# Minibinder mutations against preprotein translocase subunit SecB

The target is preprotein translocase subunit SecB from Thermoproteota.

Target sequence: MPNIGFRIDSVRAERYSLEPVPQLNINMNVMFGKPEKKDDNYLLGFVIKIDCTPPVASIDIKGVVMVTPLNKDEAKALEEEFKKGVPYPLLLTIYSYTLPLVSLLSREMGIPPPIQPPQPPQQPKSLDYHV

Starting minibinder: NPAKRYLLELMYFAYTLFILNADDAIEYYENFKAAFEAEGGKKAEKQVKQVEEMIAKTKAKKQELLDMRAAVKAEIEAMN

Co-folded model of the target and the binder:
């Protein structure tokens, strides 16, 4: 099992309108950059964007997941996984670290947090985010 | 299988986080409901109905998350 590191590089939360909105819909999107190999580590940039309708607030979180395989067999398996897309355990790890922060920020801004269930791995989108 | 167990435990934790978020969302709408009920009147009655619909939808989503988490827990226990 590879070691997984996690780093948040940027957090932005903005309230654009103080208007109380009883029926506010929250939308959460997760986007990934291209995996970058540095030495025996794999770095994957991510962006979480939370928007709402009507657009009274938003949250943006940028960070990096760092994957360190324990041996060469794990490294090779990991490279094959990255060819297929973002491994589901990395997505779940990102959720595990970011959702508590999202909940705190949502509460402080006076909006409900996202309640989307865990999803299968999403197709990677192009993301110009360098680590 | 350790890798499968690890994935199931991550799923369990992620469902738990979304369940907690559902509780926060319910609290958000409940606060609006209480404020509208205190105000009273025909306009407030319409606003209460709208918020009750949001509460019902959120509670339904929370139940779905609870069911999915329970299924994951059962699968973990079956692995011993």
């Amino acid at each position: 099992m590879p070691n997984i590191g996690f780093r948040i590089d940027s957090v932005r939360a903005e309230r654009y309108s103080l208007e109380p909105v009883p029926q506010l819909n929250i939308n959460m999107n997760v986007m990934f950059g291209k995996p970058e190999k540095k030495d025996d580590n794999y770095l994957l940039g991510f962006v979480i964007k939370i928007d709402c309708t009507p657009p009274v607030a938003s949250i943006d979180i940028k960070g990096v997941v760092m994957v360190t395989p324990l041996n060469k067999d794990e490294a090779k398996a990991l490279e094959e996984e990255f060819k297929k897309g973002v491994p589901y355990p990395l997505l779940l790890t990102i959720y595990s670290y970011t959702l508590p922060l999202v909940s705190l920020l949502s509460r402080e801004m006076g909006i409900p947090p996202p309640i989307q269930p865990p999803q299968p791995p999403q197709q990677p989108k192009s993301l110009d985010y360098h680590v | 299988n350790p890798a499968k167990r690890y994935l199931l435990e991550l799923m369990y934790f992620a469902y738990t986080l979304f369940i907690l978020n559902a509780d926060d969302a319910i609290e958000y709408y409940e606060n609006f409901k209480a404020a509208f009920e205190a105000e009273g009147g025909k306009k407030a009655e319409k606003q209460v109905k709208q918020v009750e619909e949001m509460i019902a939808k959120t509670k339904a989503k929370k139940q779905e998350l609870l069911d999915m988490r329970a299924a994951v827990k059962a699968e973990i226990e079956a692995m011993n």

All structures here are computed, and every binding outcome is a prediction from a modeled interface, not a measurement.

## Step 1: N21Y

The N21Y mutant is classified as strongly affinity-reducing in the prediction. Asn21, on binder helix 1, rests against target Pro113 and hydrogen-bonds to the Pro114 backbone. Tyrosine bonds to the target's Leu99 backbone instead and reaches Ser103, but its ring may be too bulky for this site.

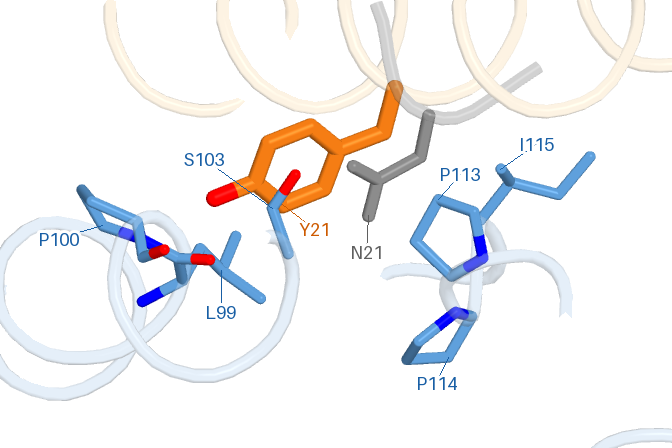
N21Y, with the old side chain gray, the new one orange, and target residues including Leu99, Ser103, Pro113 and Pro114 blue. Dashes in these pictures mark polar contacts in a single prediction; the text goes by what most predictions agree on, which may be fewer bonds.

## Step 2: N21S/A25S

For N21S/A25S, predicted binding is on a par with the current lead, still the starting design. Binder Ser21 keeps target Pro113 but loses the Pro114 hydrogen bond, while position 25 only grazes the target either way. A small polar residue seems tolerable at 21. Neither mutation is kept.

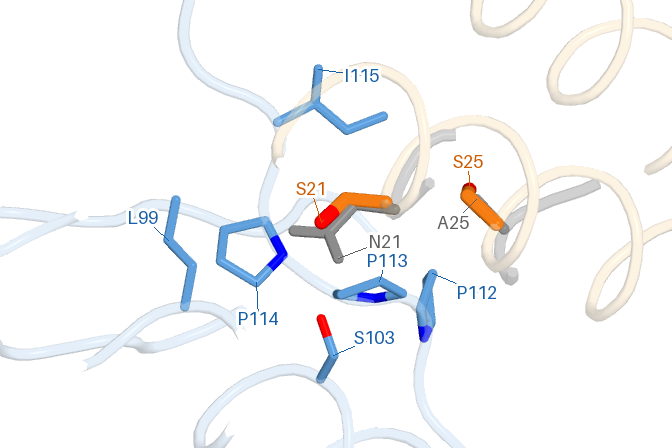
N21S/A25S beside target Pro112, Pro113, Pro114 and Ile115.

## Step 3: L17K

In terms of predicted binding, L17K is a setback. Leu17, on binder helix 1, lies against target Ser96, Leu99 and Pro100, whereas lysine only brushes the last two. A charged side chain probably suits this largely nonpolar patch poorly.

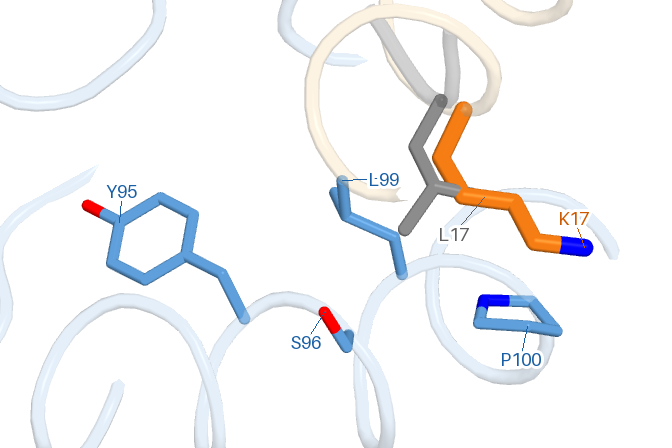
L17K with target Ser96, Leu99 and Pro100.

## Step 4: F13D

The computed annotation for F13D is affinity-neutral. Binder Phe13 touches target Ser96, and aspartate makes no lasting contact, so the ring appears to contribute little. The current lead stays.

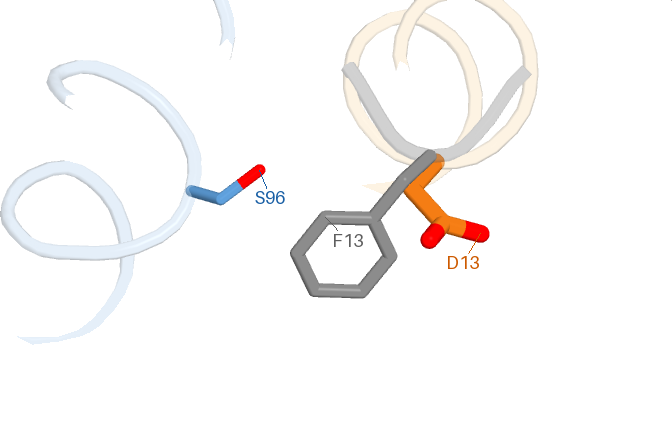
F13D near target Ser96.

## Step 5: F13I/Y29Q

Placed in the current lead, F13I/Y29Q seems favorable to modeled binding. Binder Ile13 hardly reaches target Ser96, and Gln29 gives up the tyrosine's contact with target Pro22 and its hydrogen bond to the Leu24 backbone. These losses do not explain the gain, and neither mutation can be credited alone. Both are carried forward.

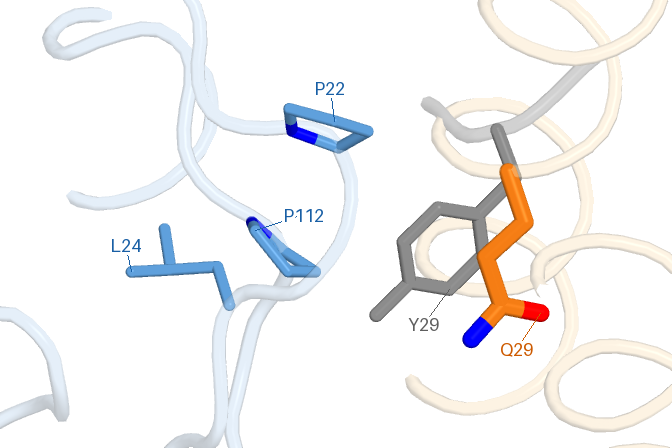
Y29Q with target Pro22, Leu24 and Pro112.

## Step 6: A22W/F32Y

The prediction classes A22W/F32Y as strongly affinity-reducing. In the current lead, binder Ala22 meets target Ile115, and binder Phe32 covers the target loop from Pro20 to Pro22. The variant cannot be placed reliably, so its contacts are unknown. Tryptophan may overfill the alanine's space, though its effect is not isolated.

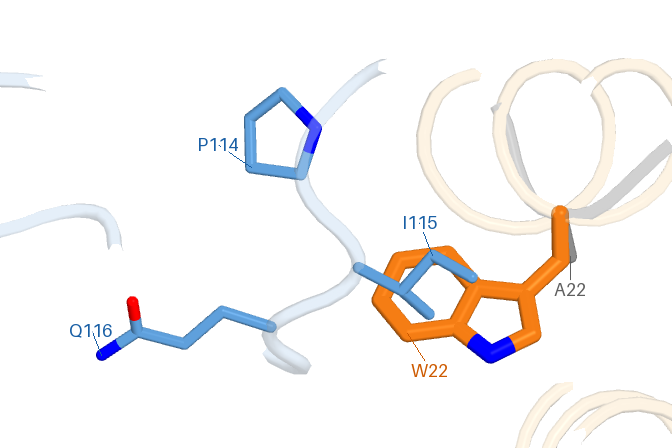
A22W, overlaid on the earlier design's pose, with target Pro114, Ile115 and Gln116.

## Step 7: N21L

Modeled binding of N21L shows a loss relative to the current lead. Leucine touches target Ser103 and Pro113 but cannot hydrogen-bond to Pro114. Serine also lacks that bond at no evident cost, so greater bulk or lost polarity is the likelier cause.

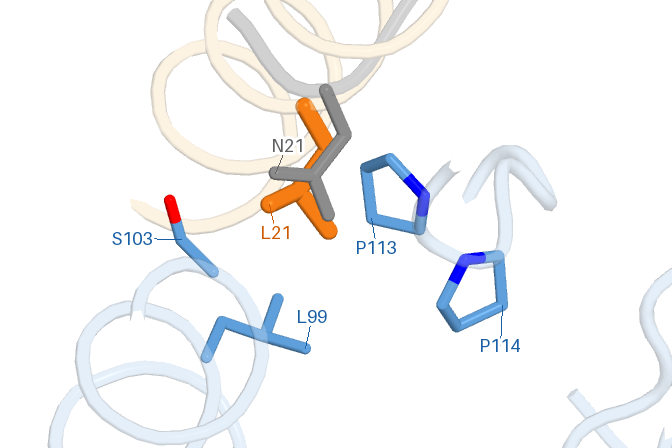
N21L among target Ser103, Pro113 and Pro114.

## Step 8: F18Y

For predicted binding, F18Y is a move backward. Phe18, on binder helix 1, sits between the target's helical Tyr95 and Leu99 and its Ile115 to Pro118 loop, also reaching target Met28. Tyrosine keeps the loop but loses Met28 and Tyr95, suggesting that the hydroxyl fits this hydrophobic site poorly.

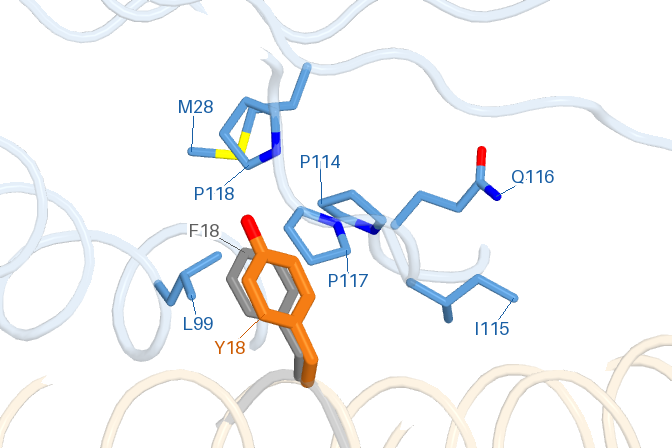
F18Y with target Met28, Leu99 and Pro114 through Pro118.

## Step 9: F18Q

F18Q is annotated as strongly affinity-reducing in the model. Glutamine hydrogen-bonds to target Tyr95 and the Gln116 backbone, but gives up the ring's contacts with target Met28, Leu99, Pro117 and Pro118. New polar bonds apparently cannot replace broad nonpolar packing here.

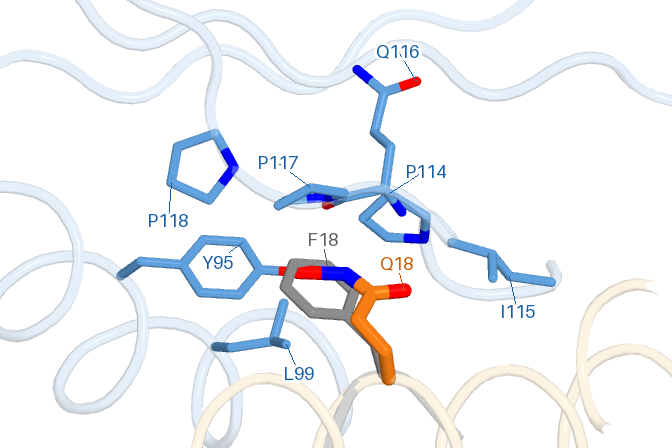
F18Q with target Tyr95, Leu99, Ile115 and Gln116.

## Step 10: M11V/I13L

M11V/I13L appears unfavorable to predicted binding. On binder helix 1, Val11 touches target Leu92 where the longer methionine reaches Tyr88, and Leu13 settles against target Ser96. Binder Tyr15 also loses target Pro118. With contacts both gained and lost, the cause is unclear.

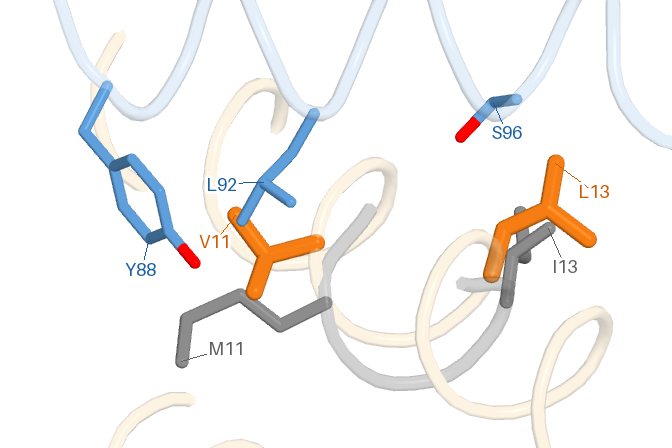
M11V/I13L with target Tyr88, Leu92 and Ser96.

## Step 11: L17V/F18W/F32R

The L17V/F18W/F32R mutant is predicted to be strongly affinity-reducing. Binder Val17 keeps target Leu99 but loses Ser96 and Pro100, and binder Trp18 loses target Met28 and Gln116. Arginine at 32 hydrogen-bonds to the target's Val21 backbone but leaves Pro22. Packing thins at all three sites, so the blame cannot be assigned to one.

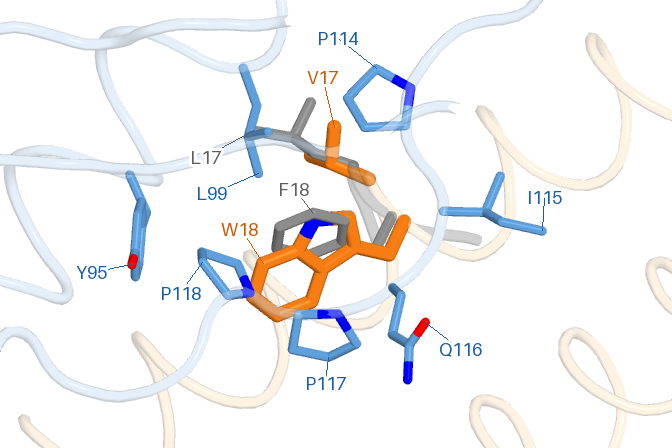
F18W and L17V with target Tyr95, Leu99 and Pro114 through Pro118.

## Step 12: Y6I/L17Y

For Y6I/L17Y, computed binding shows a large loss against the current lead. Binder position 6 touches target Met1 either way. Binder Tyr17 loses target Ser96, the pose shifts, and binder Leu10 leaves target Leu92. The larger ring plausibly displaces helix 1, although the mutations are not separated.

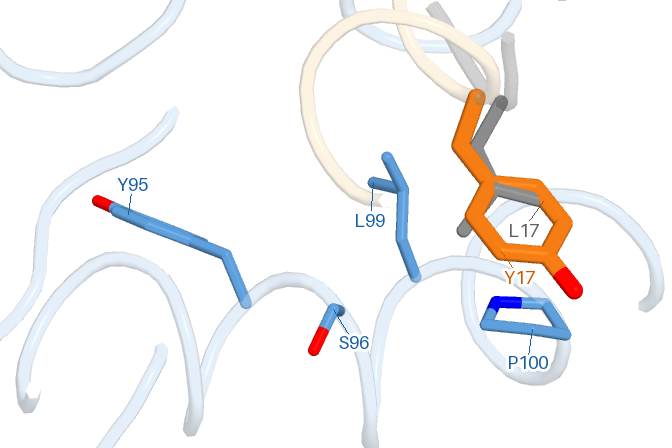
L17Y with target Tyr95, Ser96, Leu99 and Pro100.

## Step 13: A14V

In terms of predicted binding, A14V is an improvement over the current lead. Ala14, on binder helix 1, only skims target Leu92 and Pro118, while valine nestles against Leu92, Tyr95 and Ser96. Its two extra methyl groups probably fill a gap beside the target helix, outweighing some contacts lost by binder Phe18. A14V is carried forward.

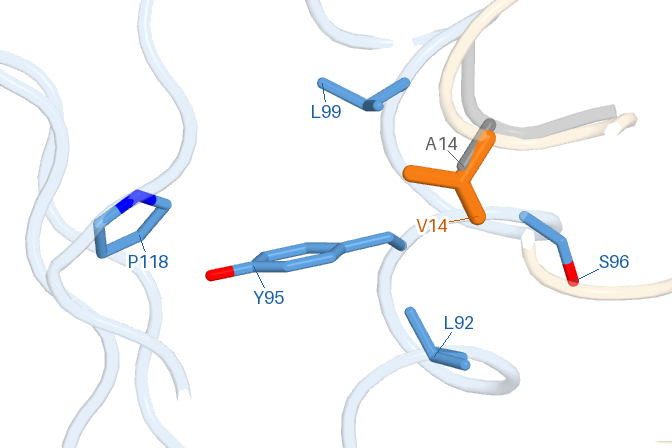
A14V facing target Leu92, Tyr95 and Ser96.

## Step 14: F32M/M54Q

The predicted annotation for F32M/M54Q is affinity-neutral. Binder Met32 keeps only Val21 of the three target residues under the phenylalanine. On binder helix 2, Gln54 keeps target Gln23 and trades Pro22 for a hydrogen bond to the Leu24 backbone. The changes may offset each other, and the pair is not adopted.

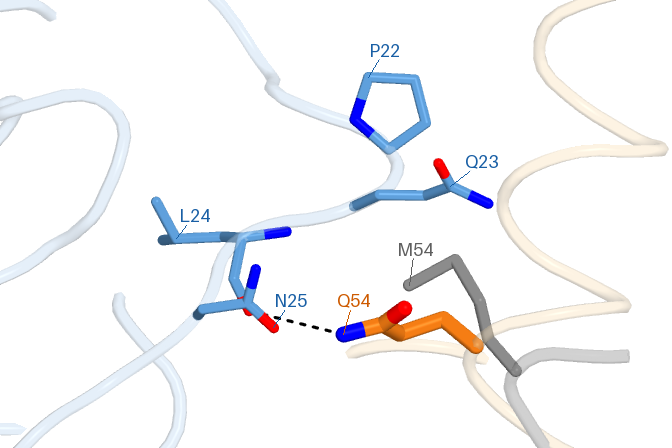
M54Q along target Pro22, Gln23 and Leu24.

## Step 15: Q29W/F32M/V72A

Added to the current lead, Q29W/F32M/V72A seems favorable to predicted binding. Where binder Gln29 has no stable contact, tryptophan spans two target loops, touching Pro22, Gln23, Leu24 and Pro112. Binder Met32 keeps target Pro20 and Val21 but loses Pro22, and position 72 on helix 2 stays out of contact. The broad indole ring is the likeliest contributor, though it is not tested alone. All three mutations are kept.

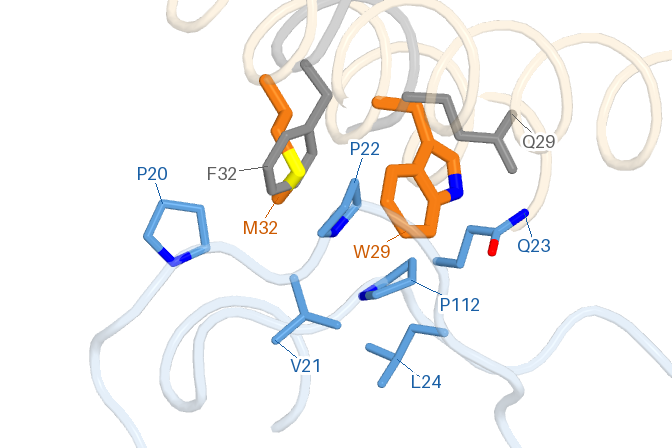
F32M and Q29W with target Pro20 through Leu24 and Pro112.

## Step 16: V14Q/Y15S/L17V

The model classifies V14Q/Y15S/L17V as strongly affinity-reducing. Binder Gln14 only grazes the target helix that valine fits against, Ser15 loses target Pro117, and Val17 loses target Ser96. Binder Phe18 also parts from target Tyr95 and Pro118. Together, the mutations seem to loosen the central hydrophobic cluster.

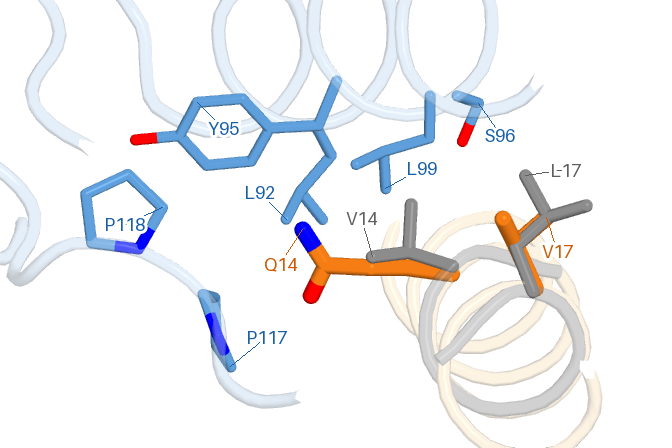
V14Q and L17V with target Leu92, Tyr95, Ser96 and Leu99.

## Step 17: M32I/F36I

Predicted binding of M32I/F36I comes out level with the current lead, which stays. Binder Met32 and Phe36 both rest on target Pro20, whereas the isoleucines scarcely reach that loop. This end of helix 1 appears to carry little of the interface.

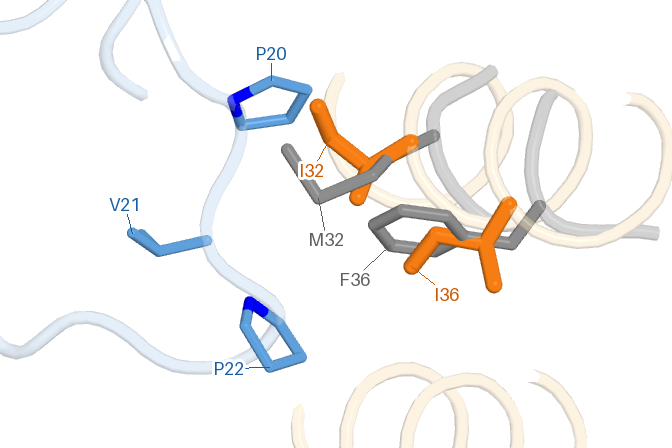
M32I/F36I near target Pro20, Val21 and Pro22.

## Step 18: V14E/L17I

In modeled binding, V14E/L17I falls behind the current lead. Binder Ile17 preserves the contacts with target Ser96 and Leu99. Glutamate at 14 keeps target Tyr95 and reaches Pro118, but loses Leu92 and Ser96. A charge in this nonpolar site is the probable cost, though isoleucine's different branching may contribute.

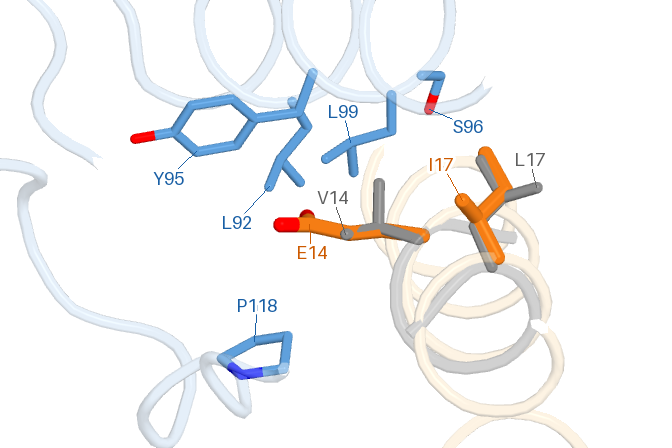
V14E/L17I with target Leu92, Tyr95, Ser96, Leu99 and Pro118.

## Step 19: V14I/Y28L/Q47L

V14I/Y28L/Q47L receives a computed annotation of affinity-neutral. Binder Ile14 matches the valine's contacts, and Leu47 on helix 2 still meets target Pro22. Binder Leu28 covers target Gly110 to Pro112 without the tyrosine's hydrogen bond to the Gly110 backbone, suggesting that packing may suffice there. The current lead is unchanged.

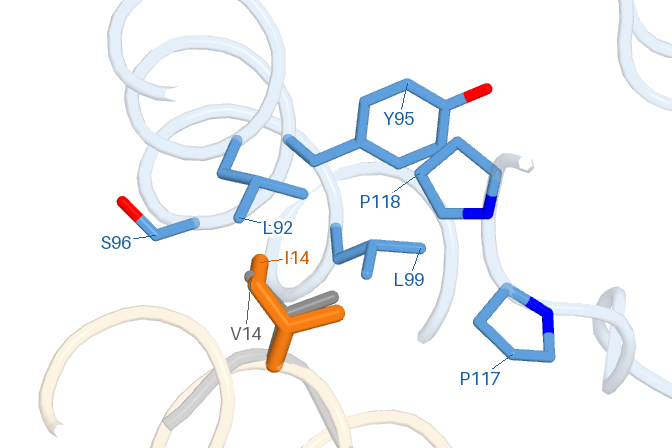
V14I with target Leu92, Tyr95 and Ser96.

## The final design and what the predictions favor

The best design is the lead from step 15, which differs from the start by F13I/A14V/Y29W/F32M/V72A. It is predicted to bind far better than the start, and its interface is modeled with confidence.

Final sequence: NPAKRYLLELMYIVYTLFILNADDAIEYWENMKAAFEAEGGKKAEKQVKQVEEMIAKTKAKKQELLDMRAAAKAEIEAMN

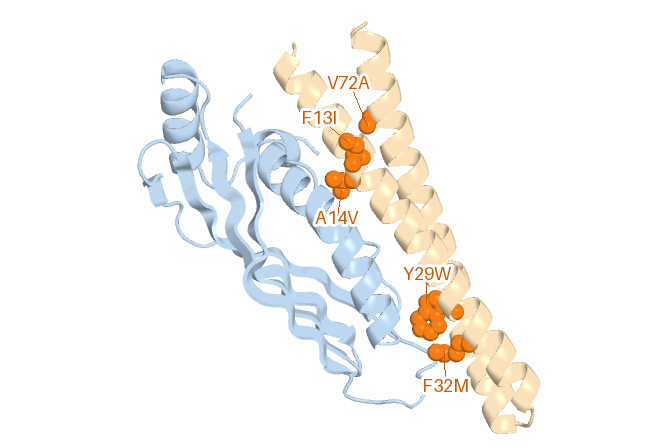
The final complex, with the target pale blue, the binder pale orange and side chains that differ from the start as orange spheres.

The predictions favor a closely fitted hydrophobic face on binder helix 1, set against the target's Leu92 to Leu99 helical stretch and Pro114 to Pro118 loop. Position 14 prefers valine, the only gain isolated to one mutation, with isoleucine apparently tolerated. Position 17 favors leucine and position 18 phenylalanine. Beside target Pro113, binder position 21 suits a small polar residue such as asparagine or serine.

Farther along, the favored design bridges two target loops with Trp29. Binder Asp24 forms a salt bridge with target Arg107, although no step tests it. Binder positions 13, 28, 32 and 36 seem more forgiving, mostly on the evidence of combined mutations.

The predictions argue against lysine at 17, added polarity at 18 and bulky residues at 21. Less directly, they disfavor polar or charged residues at 14, a shorter or aromatic side chain at 17, and tryptophan at 22. In the central cluster, they favor keeping snug nonpolar packing over trading it for extra hydrogen bonds.